Side-chain variants of a minibinder against glutamate racemase

The target was glutamate racemase from Coprobacillaceae, an enzyme that supplies D-glutamate for the bacterial cell wall. The site spanned a largely nonpolar strand and the neighboring helices and loops, with charged residues around its edge.

Target sequence: MKKRKGVISMKKEEYIGVFDSGVGGVSVLQAIHEMMPGENLYFFGDSLNAPYGEKTLEDVQQLTLNAIENMNKKKHLKAIVIACNTATSAAVTLLREKYTDIPVIGIEPALKPAALSKKNSCILVMATANTLRLDKFHQLAERYDKSATIIPVPCYGLAKRIEQGNLDQPDLIDLLTDLIGPYKGKVDSVVLGCTHYPFVKNQIATVLGDIPMFDGAYGTSKHLYNCLKECDCLNDQEEGDILYGSSKEDEIPIYKTFMNTPIV

Starting binder, 76 residues: EDNLPKLTLEELRKQFEETMAGRNTPEFEKLMFDLIFNLHRARYQMEGTPEFEELRRQMREYILKLFEAWKEKKAQ

All structures and outcomes were predicted in silico from a modelled interface, and none was measured.

In the starting design, the binder's second helix laid F33, F37 and H40 across target P152 and P154, while R41 and Y44 met target Y156. Binder R43 and R56 formed salt bridges with target D178. On the third helix, L64 rested against target P182 and Y183, and F67 against target I151. Each candidate was made from, and compared with, the best design so far, the incumbent.

W70L, in the third helix, was computed to be favorable and was carried forward. The tryptophan had only grazed target T149, whereas leucine packed against it, suggesting that a smaller aliphatic side chain fitted this spot more easily. Elsewhere, binder D2 and R60 gained salt bridges to target R133 and D178, respectively, and binder R43 gained a hydrogen bond to the backbone of target Y156.

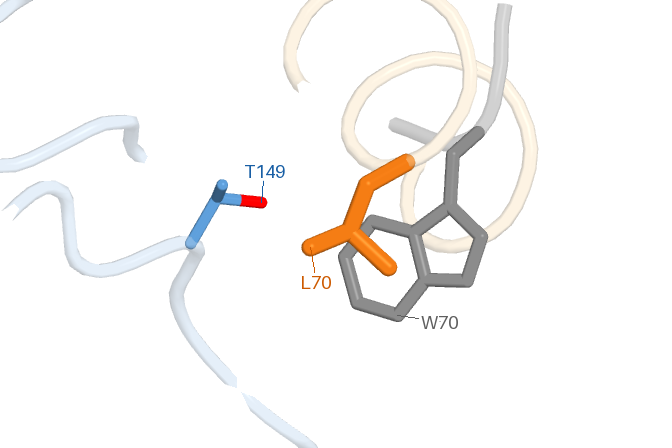
W70L beside target T149, with the old side chain in gray, the new one in orange and the target in blue. These views use one predicted model apiece and draw its polar contacts as dashes; the text follows the consensus of the predictions, so the two can differ.

D2L with Y44Q underperformed the incumbent in silico by a wide margin. D2, in the binder's N-terminal loop, had bonded to target R133 and Y156, and Y44 had lain against target Y156 and G157. The candidate could not be placed reliably on the target. Loss of the aromatic ring was a plausible cause, although the two mutations were not separated.

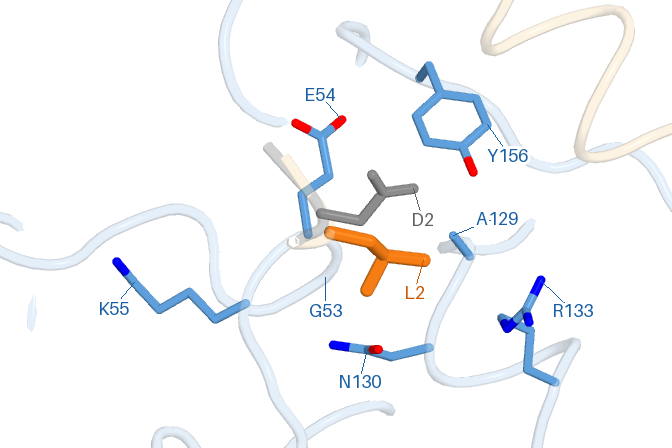
D2L with target E54, R133 and Y156 among the surrounding residues.

F67Y made no appreciable computed difference and was not retained. Either ring packed against target T149 and I151, so the added hydroxyl appeared to be tolerated. Binder D2 lost its bonds to target R133 and Y156, a sign that these might be dispensable.

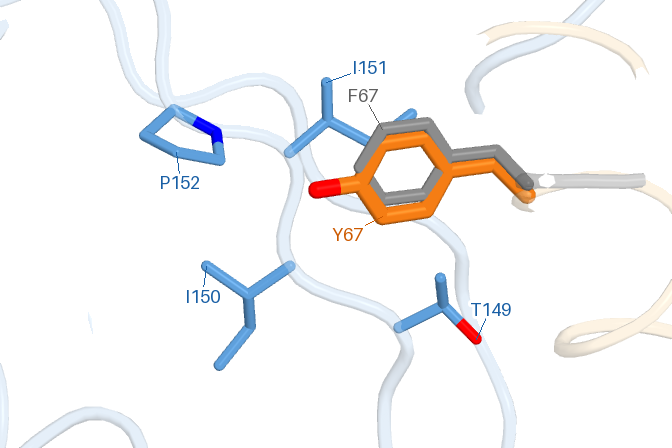
F67Y beside target T149, I150, I151 and P152.

The combination of E1V and R43H was computed to be strongly unfavorable. Binder E1 had made no steady contact, and valine only brushed target E54. Histidine at position 43 still touched target D178 but lacked arginine's salt bridge to it and hydrogen bond to the Y156 backbone. Binder R60 also lost its bridge to D178. A short, mostly neutral side chain probably served this acidic residue poorly, though E1V may have contributed.

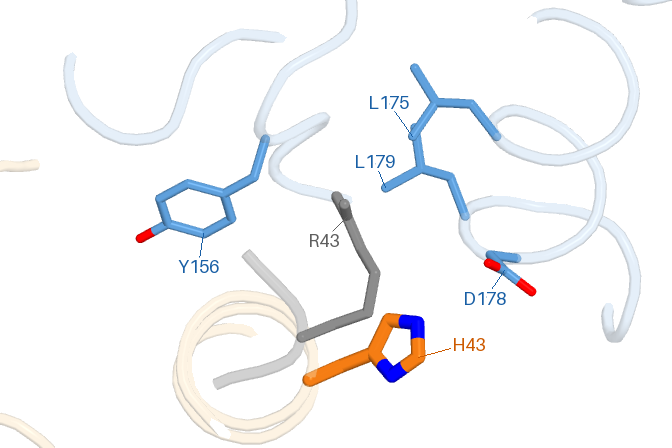
R43H near target Y156, L175, D178 and L179.

A candidate carrying D2N and F37Y underperformed in silico. Asparagine kept neither of the aspartate's bonds. Binder F37 had packed against target A129, L132, R133 and P154, and tyrosine retained all but L132. The hydroxyl may have been poorly suited to a patch formed largely by carbon atoms.

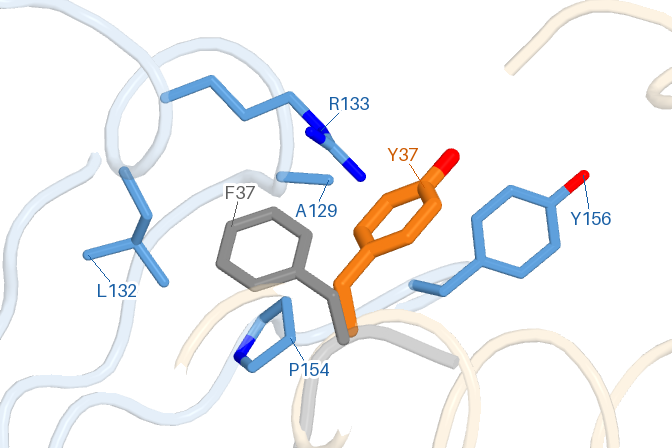
F37Y among target A129, L132, R133 and P154.

Pairing E1D with F37Y was also computed to be unfavorable. The new aspartate made only glancing contacts. This time the tyrosine formed a hydrogen bond to the backbone of target L132 but left A129, and binder D2 lost both of its bonds. Two setbacks sharing F37Y pointed toward the tyrosine, although it was never tested alone.

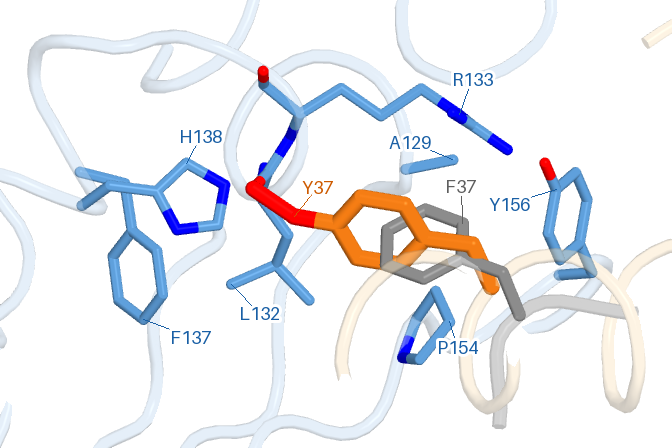
F37Y with target A129, L132, R133, F137, H138 and P154.

L64R with E68R underperformed severely in silico. Binder L64 had rested on target P182 and Y183, and E68 had lightly touched target K186. No dependable complex was predicted, so the new contacts were unknown. Two arginines near that lysine could have caused charge repulsion, crowding or both.

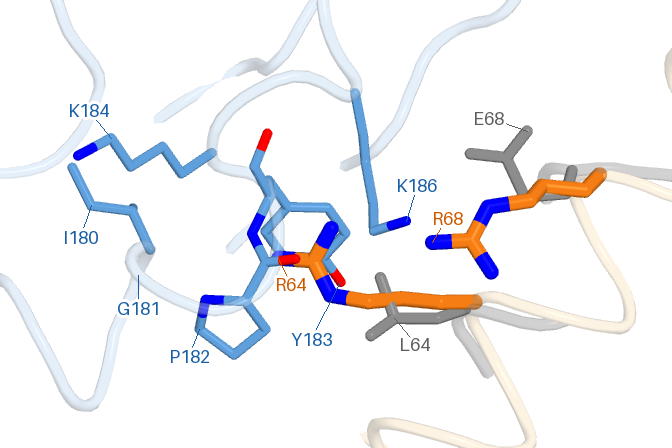
L64R and E68R laid onto the earlier design's pose, near target P182, Y183 and K186.

E1K with K74V performed about as well as the incumbent in silico, and neither mutation was kept. The new lysine only grazed target E54. Binder K74 had made a salt bridge to target D145 and hydrogen bonds to the backbones of D145 and A148, whereas valine packed against target N120, S147 and A148. The new packing may have offset the lost bonds, or those bonds may have been worth little in competition with water.

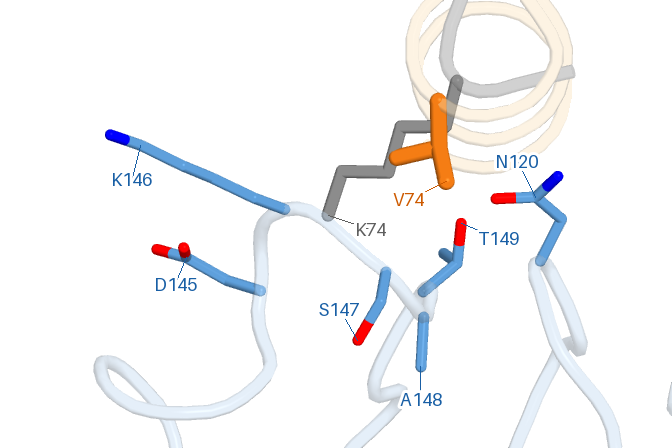
K74V near target N120, D145, S147 and A148.

On its own, L64W was computed to be highly unfavorable. Leucine had fitted against target P182 and Y183, but with tryptophan the binder had no credible placement. This single mutation suggested that the position had too little room for a large, rigid ring system.

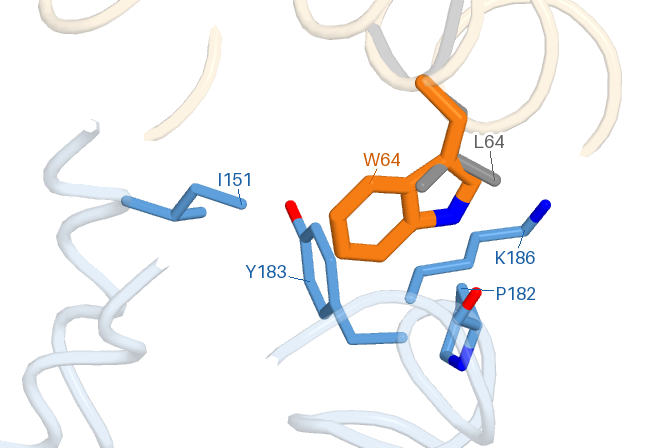
L64W superimposed on the earlier design's pose, with target I151, P182, Y183 and K186.

The R43W candidate greatly underperformed in silico. Tryptophan lay against target D178 without replacing arginine's salt bridge or its hydrogen bond to the Y156 backbone. The binder shifted, and its H40 lost contact with target Y156. New packing by binder K30, F33 and I36 evidently did not compensate.

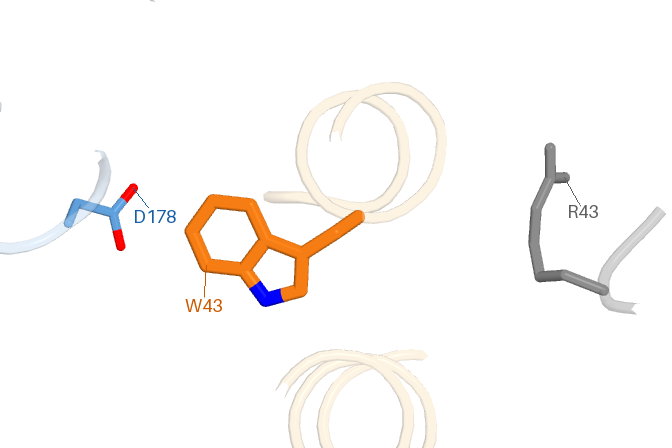
R43W beside target D178, with the old binder laid onto the new pose.

Together, R41W and K71W were computed to be very unfavorable. Binder R41 had leaned on target Y156 and binder K71 on target C122, and the candidate yielded no trustworthy binding geometry. Two bulky rings may have been unable to fit where flexible chains had lain, but neither could be blamed individually.

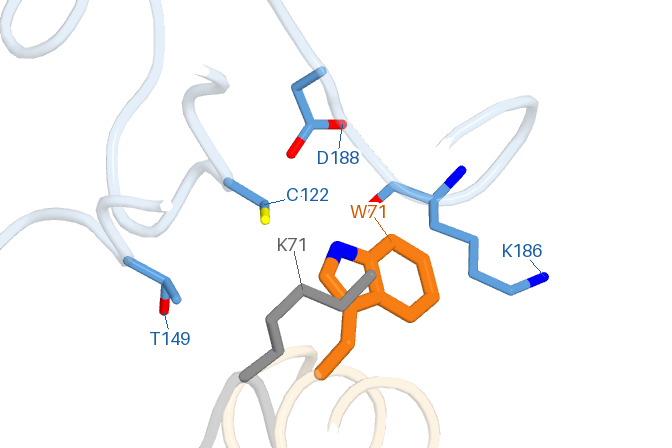
K71W near target C122, T149, K186 and D188.

R43Y underperformed the incumbent heavily in silico. Tyrosine formed a hydrogen bond to target D178, but the salt bridge and the bond to the Y156 backbone disappeared, and the binder shifted. Histidine, tryptophan and tyrosine had now all touched D178 in much poorer candidates, implying that this position needed arginine's charge and reach.

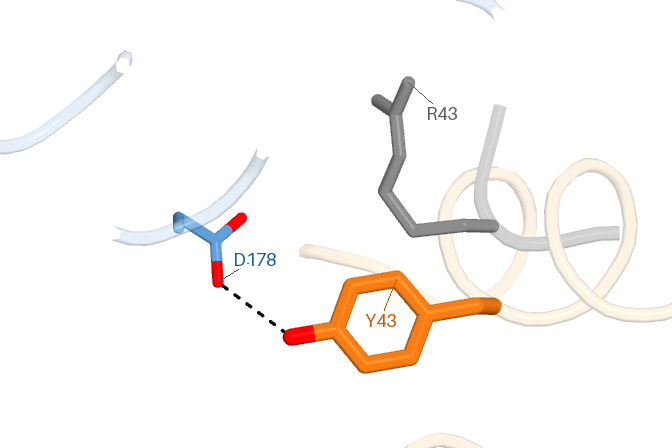
R43Y and target D178, with the old binder superimposed on the new pose.

For L4V with Y44E, the computed effect was sharply unfavorable. Binder L4 had scarcely reached target R133, while Y44 had covered target Y156 and G157. As with the candidate containing Y44Q, no reliable arrangement emerged. Both results fitted a need for an aromatic surface at position 44, although each involved a second mutation.

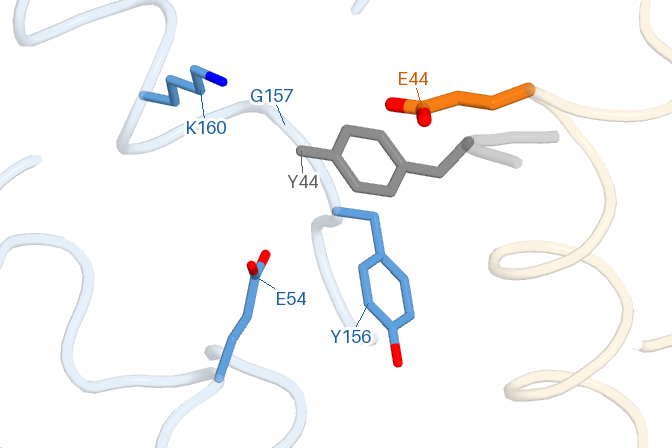
Y44E near target E54, Y156, G157 and K160.

R56K with L64A was computed to be roughly neutral, and the incumbent stood. Lysine preserved the salt bridge to target D178. Alanine gave up leucine's packing against target P182 and Y183 and only brushed K186, while binder K71 gained a salt bridge to target D188. Hydrophobic bulk at position 64 therefore seemed unnecessary, unless the other changes masked its loss.

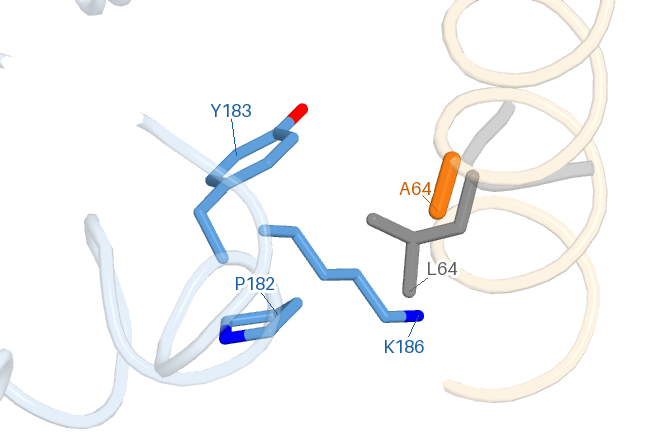
L64A beside target P182, Y183 and K186.

The candidate with F37E and Y44W underperformed in silico. Glutamate formed a salt bridge with target R133 but abandoned A129, L132 and P154. Tryptophan kept the tyrosine's contacts with target Y156 and G157. The likelier explanation was that one charge pair did not repay the nonpolar packing lost at position 37, though a cost from Y44W could not be excluded.

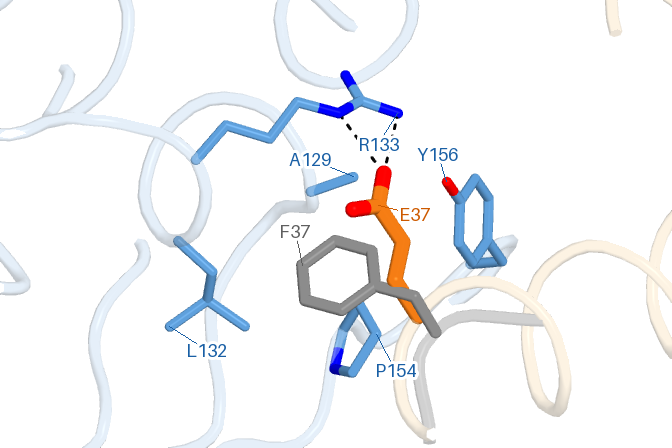
F37E among target A129, L132, R133 and P154.

F37M with R56K outperformed the incumbent in silico, and both mutations were carried forward. Methionine touched the same target residues as phenylalanine, and lysine maintained the bridge to target D178. Nearby, binder F33 gained contact with target L132 and binder I36 with target P152, although binder E29 came close to the like-charged target D145. A flexible nonpolar side chain may have let the helix settle more closely, but the unchanged contacts at the mutated positions did not reveal which mutation helped.

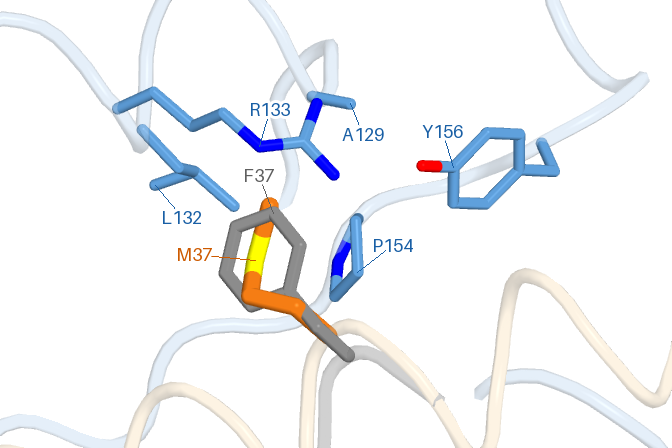
F37M with target A129, L132, R133, P154 and Y156.

Introducing F33N and F67N was computed to be strongly unfavorable. Binder F33 had packed against target L132, H138 and P152, and F67 against target T149 and I151. With a small polar amide at both positions, the binder could not be positioned with confidence, probably because each of the two helices had lost a hydrophobic anchor on the target strand.

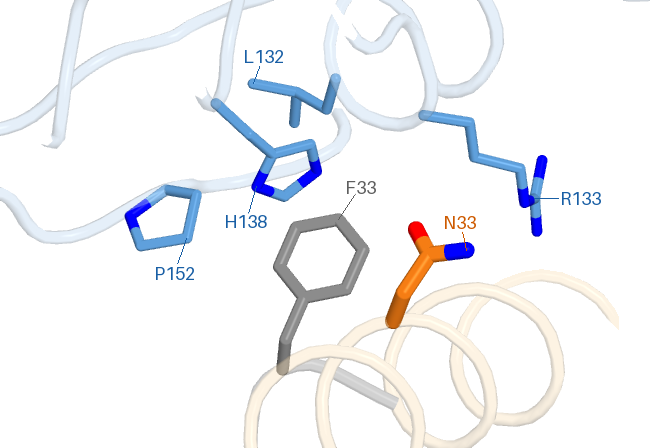
F33N laid onto the earlier design's pose, near target L132, R133, H138 and P152.

L64D with L70M outperformed in silico and became the incumbent. Aspartate exchanged leucine's packing against target P182, Y183 and K186 for a salt bridge to K186. Binder L70 had by then been only lightly touching target T149, and the longer methionine packed against it. The binder shifted, so that F33, M37 and H40 gained target F137, P152 and V153, respectively, while F33 left L132 and M37 left A129. The charge pair, the restored packing and the shift could each have contributed.

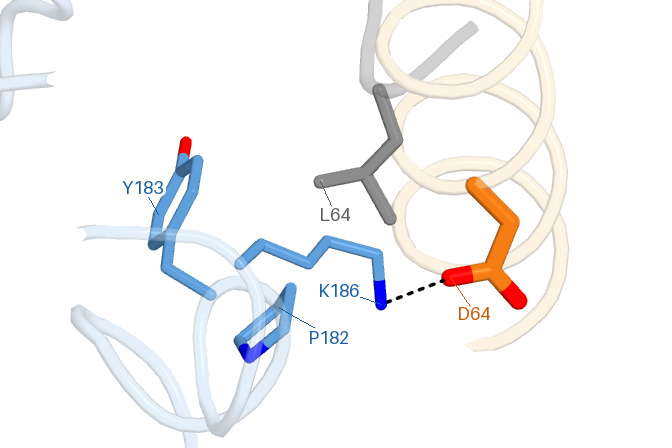
L64D beside target P182, Y183 and K186.

That candidate was the best overall. It differed from the start by F37M, R56K, L64D and W70M, far outperformed it in silico, and had a confidently predicted interface.

Final sequence: EDNLPKLTLEELRKQFEETMAGRNTPEFEKLMFDLIMNLHRARYQMEGTPEFEELKRQMREYIDKLFEAMKEKKAQ

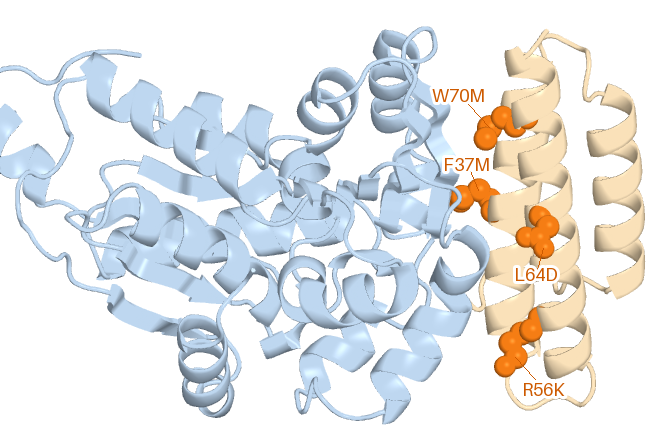
The whole final complex, with the target in pale blue, the binder in pale orange and the side chains that differ from the start as orange spheres.

The predictions favored a nonpolar binder face over the target strand, bordered by complementary charges. F33, I36, M37 and H40 covered target P152 to P154, F67 sat among target C122, I151, Y183 and V187, and Y44 met target Y156. The better designs kept aromatic rings at binder positions 33, 44 and 67 and had methionine at 37. At position 70, they used leucine or methionine rather than tryptophan against target T149. The clearest charge preference was for arginine at 43 facing target D178, supported by lysine or arginine at 56. Position 64 accepted small or medium side chains, including an aspartate facing target K186, while the polar bonds of binder D2 and K74 appeared dispensable.

The predictions argued most directly against aromatic replacements for R43 and against bulk at position 64. On the less certain evidence of paired mutations, they also disfavored polar or charged side chains at 37, small or nonaromatic polar ones at 33, 44 and 67, arginines at 64 and 68, and tryptophans at 41 and 71.